# Side-chain replacements in an antibody against a MarR family regulator

The target is a MarR family transcriptional regulator from Streptomycetaceae, possibly just one domain of it. Its site spans helical residues, short strands and the loops between them, mixing charged side chains with nonpolar patches.

Target sequence: MPGALRQLVIDHLRAHPDEAFTATKISRVIEKSSGAIANALDKLVKDGVADQMSDRPGTYRMATPNDKA

Starting antibody Fv: VH: QVQLVQSGAEVKKPGSSVKVSCKASGGTSNVYRLSWVRQAPGQGLEWMGWILAGFGETNYAQKFQGRVIITADESSNTAYMELNSLKSEDTAVYYCAKRPISFIVDDDDDDYRYRFIWGQGTMVTVSS VL: DIVLTQTPLSLPVSLGDQASISCRSSQSVVDYYGDTLFHWYLQKPGQSPKLLIYKVSNRASGVPDRFSGSGSGTDFTLKISRVEAEDLGVYFCSQIDQSGTLTFGAGTKLELK

All structures and binding effects here were predicted by computer, not measured in a laboratory. H: and L: mark the antibody's heavy and light chains, each numbered sequentially, and unprefixed residues belong to the target.

At the start, H:Val31, H:Leu52 and H:Phe55 gathered around Pro17, H:Arg33 lay against Asp18, and H:Ser29 hydrogen-bonded to Arg61. H:Asp107 and H:Arg113 formed salt bridges with Arg28 and Glu19, respectively, while L:Tyr32 and L:Tyr33 covered Val29. Each step modified the running best, initially this design.

## Step 1: L:Tyr32Glu

L:Tyr32Glu rendered the binder less sticky in the prediction. The CDR-L1 tyrosine had rested on Val29, and with glutamate no reliable pose emerged. A carboxylate may be a poor neighbour for that nonpolar side chain. The tyrosine stayed.

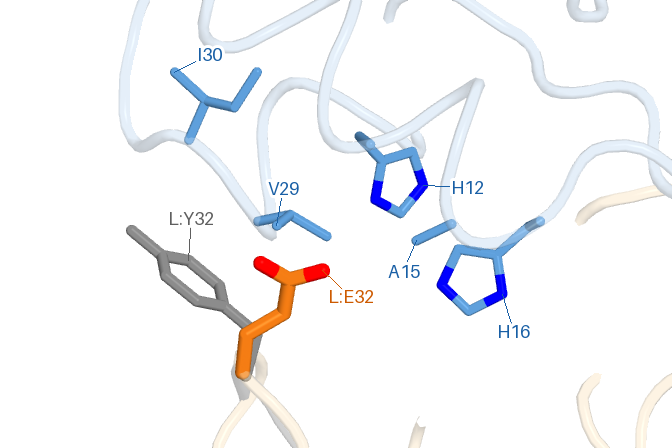
L:Tyr32Glu is overlaid on the earlier pose near His16 and Val29, with the old side chain gray, the new one orange and target residues blue. These views use one predicted model apiece and draw its polar contacts as dashes; a bond that most other predictions lack is treated as absent in the text.

## Step 2: H:Phe55Trp and H:Asp107Ser

The computed ranking placed H:Phe55Trp with H:Asp107Ser about level with the running best. In CDR-H2, tryptophan kept phenylalanine's contacts with Pro17, Met62, Thr64 and Pro65 but missed Ala63. In CDR-H3, serine gave up the Arg28 salt bridge. Either both mattered little or their effects cancelled, and neither was kept.

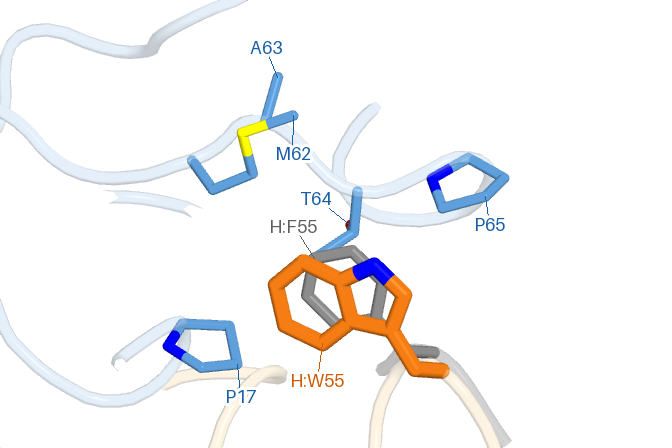
H:Phe55Trp is shown with Pro17 and Met62 through Pro65.

## Step 3: H:Leu52Ile and H:Phe103Tyr

H:Leu52Ile and H:Phe103Tyr made for a stronger predicted binder. Isoleucine preserved the CDR-H2 contact with Pro17. In CDR-H3, phenylalanine had only grazed Ala20, Met53, Ser54 and Thr59, whereas tyrosine settled against Ala20 and Met53. That firmer seating may explain the gain, though the replacements were not separated. Both were carried forward.

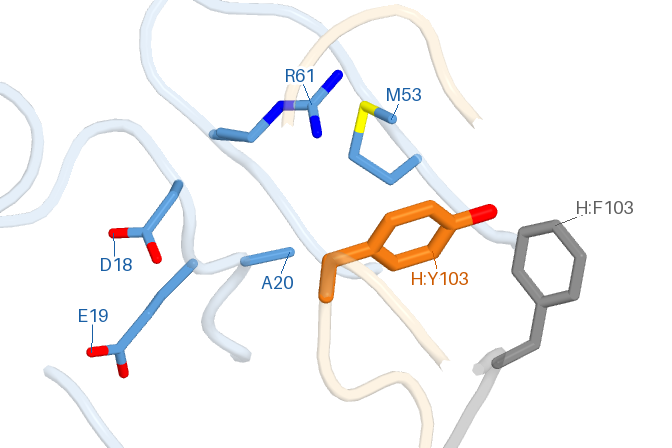
H:Phe103Tyr appears near Ala20 and Met53, with the old binder laid onto the new pose.

## Step 4: H:Val31Ala and H:Tyr103Phe

The sequence containing H:Val31Ala and H:Tyr103Phe was predicted to bind more loosely. The CDR-H1 valine had touched Asp18, Arg61 and Thr64, and the tyrosine Ala20 and Met53. The variant had no dependable pose. Shortening the valine or removing the hydroxyl could each have loosened the fit, and both replacements were dropped.

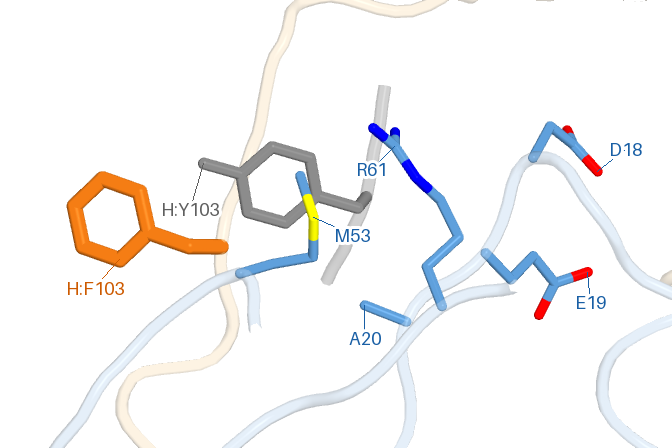
H:Tyr103Phe is overlaid on the earlier pose beside Ala20 and Met53.

## Step 5: H:Arg33Tyr and H:Ile52Asn

According to the prediction, the variant with H:Arg33Tyr and H:Ile52Asn bound worse than the running best. The CDR-H1 arginine had by now formed a salt bridge with Asp18, which tyrosine cannot make, and asparagine put a polar amide where isoleucine had met Pro17. Either could explain why the pose became uncertain. Neither was retained.

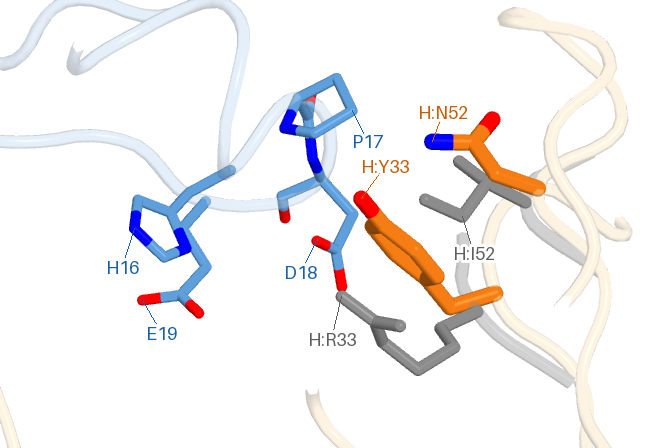
H:Arg33Tyr and H:Ile52Asn are overlaid on the earlier pose near Pro17 and Asp18.

## Step 6: H:Tyr103Thr

H:Tyr103Thr alone rendered the modelled binder far less sticky. No trustworthy pose remained. Threonine has a hydroxyl but lacks the ring's reach, suggesting that Ala20 and Met53 need a large side chain against them. Tyrosine stayed.

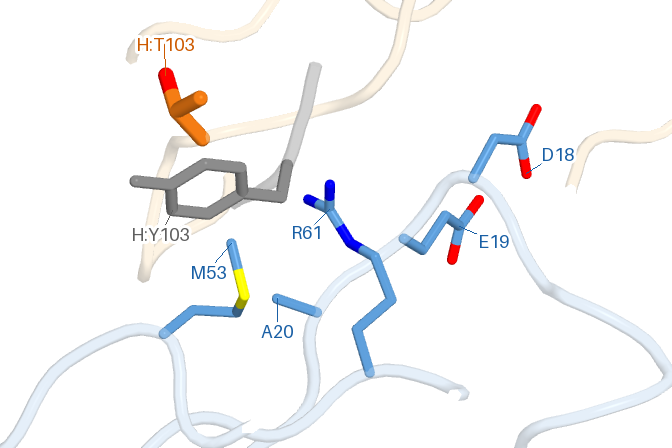
H:Tyr103Thr is shown with Ala20, Met53 and Arg61.

## Step 7: H:Phe55Arg and L:Tyr33Trp

The calculation put H:Phe55Arg with L:Tyr33Trp far below the running best. Phenylalanine had covered Pro17 and Met62 through Pro65, and the CDR-L1 tyrosine had leaned on Lys25 and Arg28. The variant could not be placed with confidence. A charge on that largely nonpolar patch, or the bulkier light-chain ring, may have been responsible. Both were discarded.

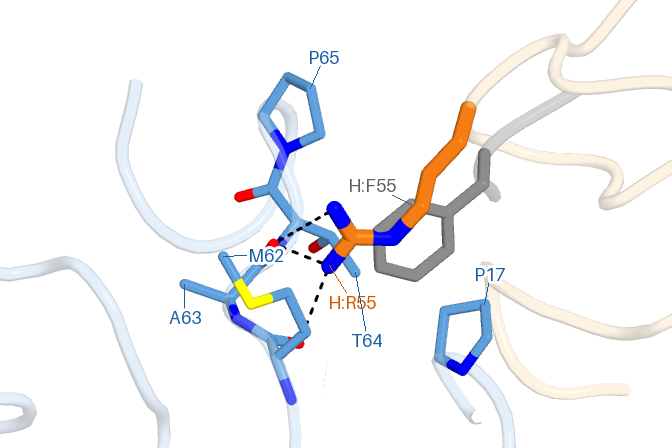
H:Phe55Arg is shown beside Pro17 and Met62 through Pro65.

## Step 8: H:Ser29Asp and L:Tyr33Leu

H:Ser29Asp and L:Tyr33Leu left the design a stronger binder in the model. The CDR-H1 serine had been only brushing Arg61, and aspartate formed a salt bridge with it. Leucine traded tyrosine's packing on Lys25 and Arg28 for light contact with Lys25 and Val29, while L:Tyr32 gained a hydrogen bond to Glu19. Either new polar link may have helped, and both replacements were kept.

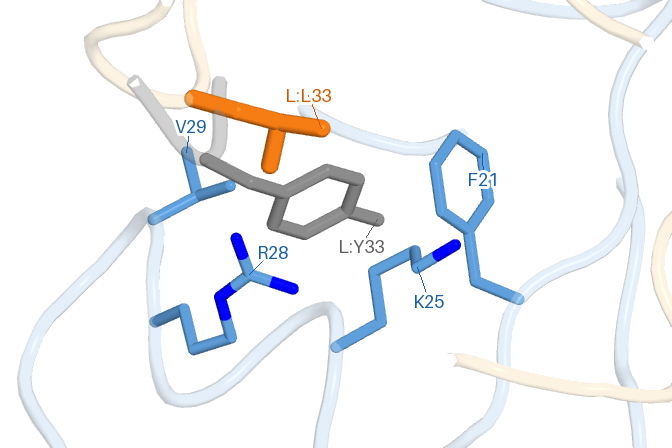
L:Tyr33Leu is shown with Lys25, Arg28 and Val29.

## Step 9: H:Arg33Tyr and H:Asp107Gly

The sequence containing H:Arg33Tyr and H:Asp107Gly bound far more loosely in the prediction. Tyrosine still touched Asp18, but without the salt bridge, and glycine lost aspartate's faint contacts with Thr22 and Lys25. The pose moved, breaking the H:Asp29 bridge to Arg61. New CDR-H3 packing on Thr22, Lys25 and Thr59 apparently could not compensate, and the pair was dropped.

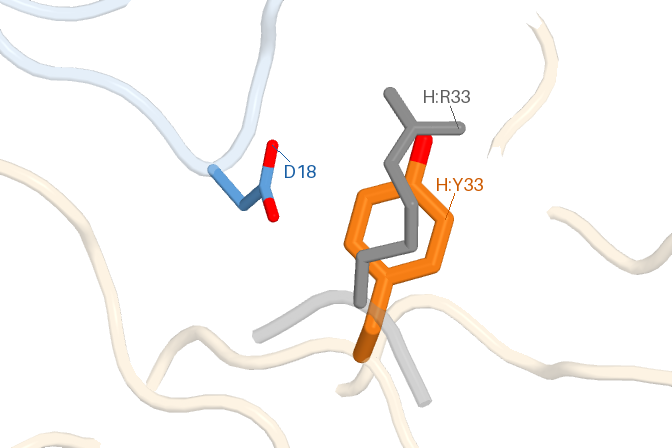
H:Arg33Tyr is shown with Asp18.

## Step 10: H:Gly54Met and H:Asp107Gly

With H:Gly54Met and H:Asp107Gly, the binder was expected to do worse than the running best. Methionine packed along Met62 through Pro65, where the CDR-H2 glycine had scarcely reached, while H:Gly107 made no lasting contact. The binder shifted and gained contacts with Arg14, Arg61 and the Asp18 backbone, but H:Val31 and H:Arg33 lost Asp18. Added contacts can evidently come at a price. Neither replacement was kept.

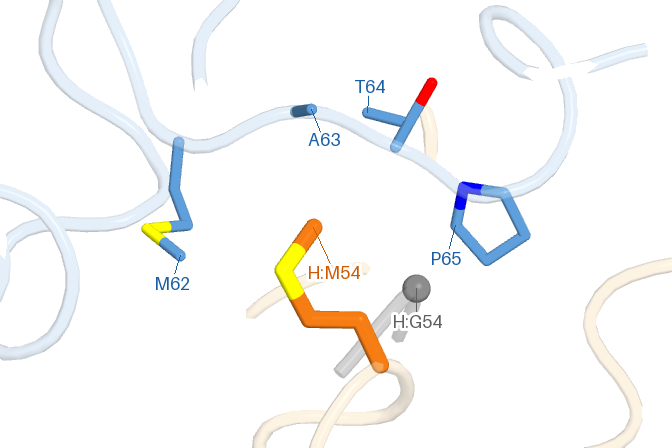
H:Gly54Met appears beside Met62 through Pro65, with the old binder laid onto the new pose.

## Step 11: H:Gly54Ala and H:Arg113Phe

H:Gly54Ala and H:Arg113Phe rendered the binder far less sticky by prediction. Glycine had just skimmed Thr64 and Pro65, and the CDR-H3 arginine Glu19. Such light contacts do not explain why no convincing pose was found, though the loop may need glycine's flexibility, or Glu19 a nearby positive charge. Both original residues stayed.

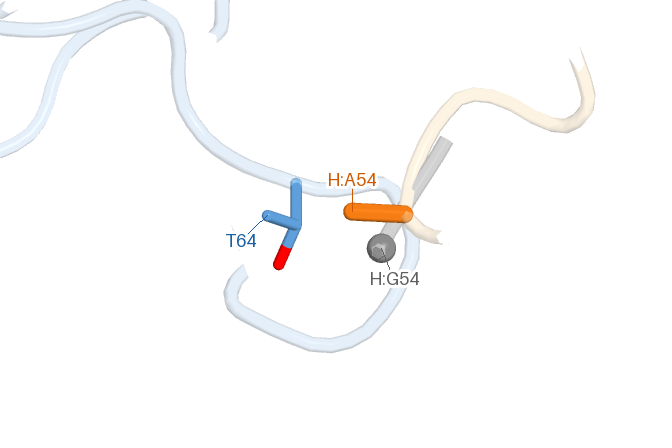
H:Gly54Ala is overlaid on the earlier pose near Thr64.

## Step 12: H:Asp110Asn

The prediction placed H:Asp110Asn above the running best. Neither residue at this CDR-H3 position held a steady contact with the target. Elsewhere, H:Ile101 came to rest on Asp18, Glu19 and Arg61, while the H:Asp29 salt bridge and an L:Tyr32 contact with His12 disappeared. Removing one charge from this acidic loop may have helped it settle near Asp18 and Glu19. Asparagine was carried forward.

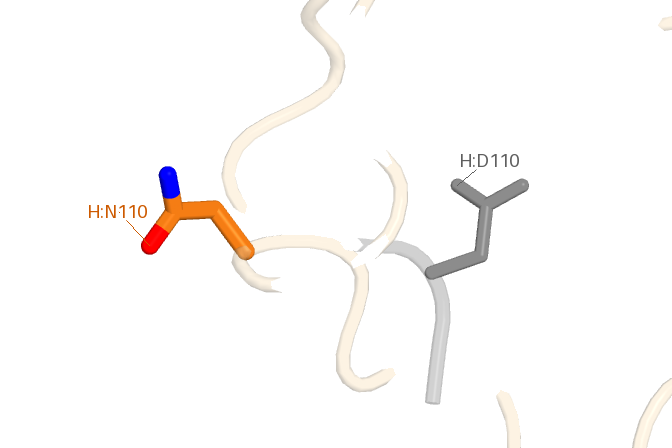
H:Asp110Asn is shown with the old binder laid onto the new pose and no target residue close enough to draw.

## Step 13: H:Val105Thr

H:Val105Thr produced a stronger computed binder. In CDR-H3, threonine kept valine's contact with Thr22 and added Pro57, and L:Tyr32 regained His12. The two side chains share a branched shape, so the hydroxyl may better suit this partly polar spot, although no hydrogen bond from it was identified. It was retained.

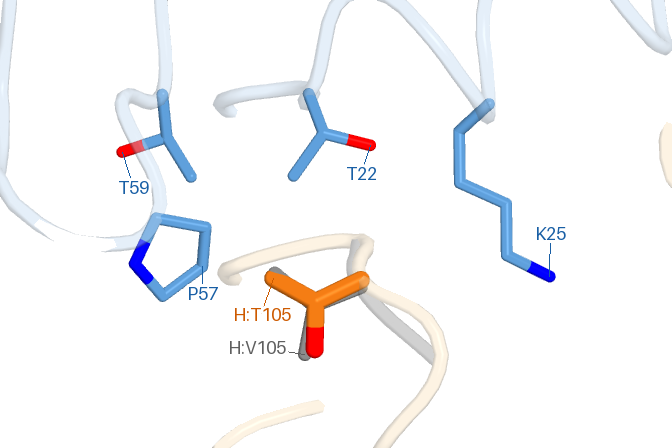
H:Val105Thr is shown with Thr22 and Pro57.

## Step 14: H:Asp29Ser and L:Tyr32Lys

The sequence containing H:Asp29Ser and L:Tyr32Lys was predicted to bind more tightly. Aspartate had drifted almost clear of Arg61, and the restored serine hydrogen-bonded to it. Lysine kept only Val29, giving up tyrosine's contacts with His12, His16, Glu19 and Phe21.

The pose shifted: H:Arg33 exchanged its packing on Asp18 for backbone-mediated hydrogen bonds with Ala15 and Asp18, H:Phe55 reached Arg14, and H:Val31 lost some packing. The gain may reflect this rearrangement and cannot be assigned to either replacement. Both were kept.

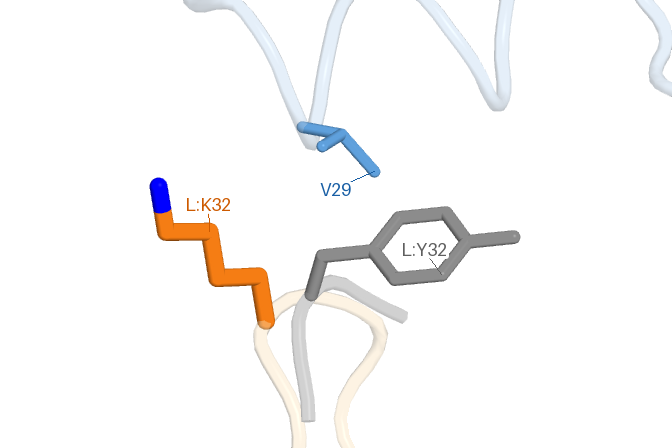
L:Tyr32Lys appears beside Val29, with the old binder laid onto the new pose.

## Step 15: H:Thr105Val

According to the prediction, the H:Thr105Val variant bound far worse than the running best. Threonine had sat against Thr22 and Pro57, and the reversal left no reliable pose. Valine had been tolerated earlier, so the rearranged interface may depend more on the hydroxyl. Threonine stayed.

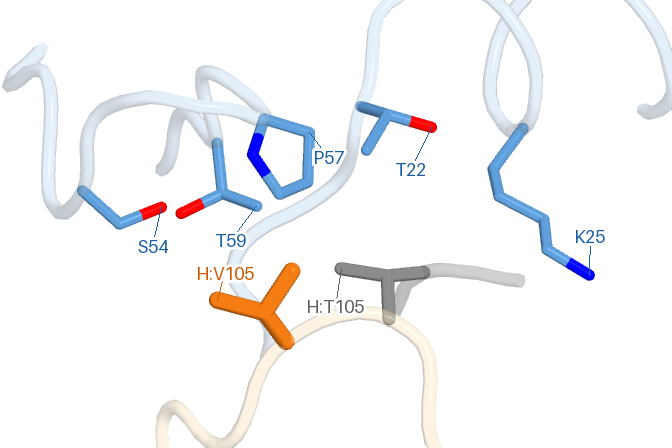
H:Thr105Val is overlaid on the earlier pose near Thr22 and Pro57.

## Step 16: H:Phe55Met and L:Leu33Glu

H:Phe55Met and L:Leu33Glu rendered the modelled binder far less sticky. Phenylalanine had lain against Arg14 and Met62, and leucine against Lys25 and Val29. The variant's placement was uncertain. Methionine lacks a flat ring, and glutamate, though it might pair with Lys25, would cover Val29 poorly. Both were dropped.

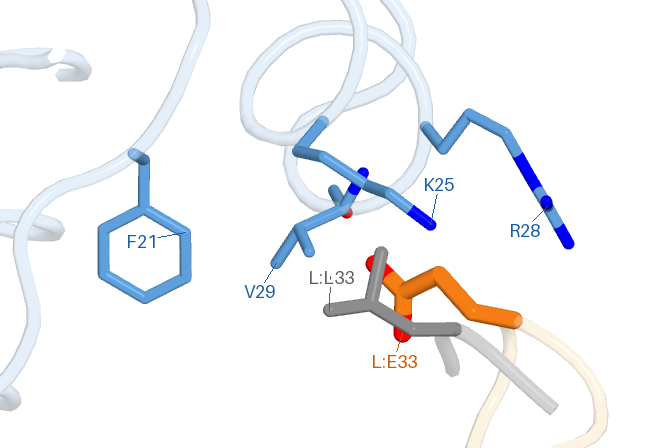
L:Leu33Glu is overlaid on the earlier pose near Lys25 and Val29.

## The final design

The best design came from step 14. It carried H:Leu52Ile, H:Phe103Tyr, H:Val105Thr, H:Asp110Asn, L:Tyr32Lys and L:Tyr33Leu, and was predicted to bind far better than the start, with a confidently modelled interface.

Final sequence: VH: QVQLVQSGAEVKKPGSSVKVSCKASGGTSNVYRLSWVRQAPGQGLEWMGWIIAGFGETNYAQKFQGRVIITADESSNTAYMELNSLKSEDTAVYYCAKRPISYITDDDDNDYRYRFIWGQGTMVTVSS VL: DIVLTQTPLSLPVSLGDQASISCRSSQSVVDKLGDTLFHWYLQKPGQSPKLLIYKVSNRASGVPDRFSGSGSGTDFTLKISRVEAEDLGVYFCSQIDQSGTLTFGAGTKLELK

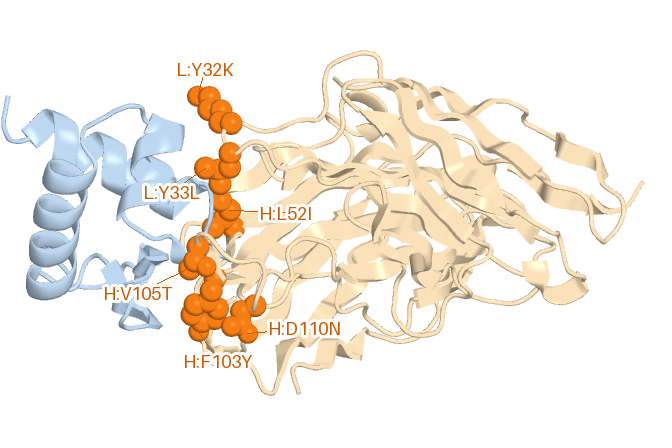
The final complex shows the target in pale blue, the binder in pale orange and side chains differing from the start as orange spheres.

## What this target wants from a binder

The predictions favored a CDR-H3 lying along Asp18 through Thr22, held by backbone hydrogen bonds from H:Ser102 and H:Ile104, with H:Ile101 against Arg61 and H:Arg99 paired with Glu19. Single replacements gave the clearest preferences: a large ring over threonine at H:103 for Ala20 and Met53, threonine over valine at H:105 for Thr22 and Pro57, and neutral asparagine over aspartate at H:110.

Paired replacements gave less certain support to arginine at H:33 near Asp18, nonpolar side chains at H:31 and H:52 for Thr64 and Pro17, glycine at H:54, and an aromatic ring at H:55 by Met62. Serine sufficed at H:29 for Arg61, and L:Lys32 and L:Leu33 supplied aliphatic surface for Val29.

The predictions argued against glutamate at L:32, and more tentatively against glutamate at L:33, glycine at H:107, and losing the arginine at H:33 or H:113. Extra bulk at H:54 was also suspect, since it added local contacts in a variant that lost its hold elsewhere.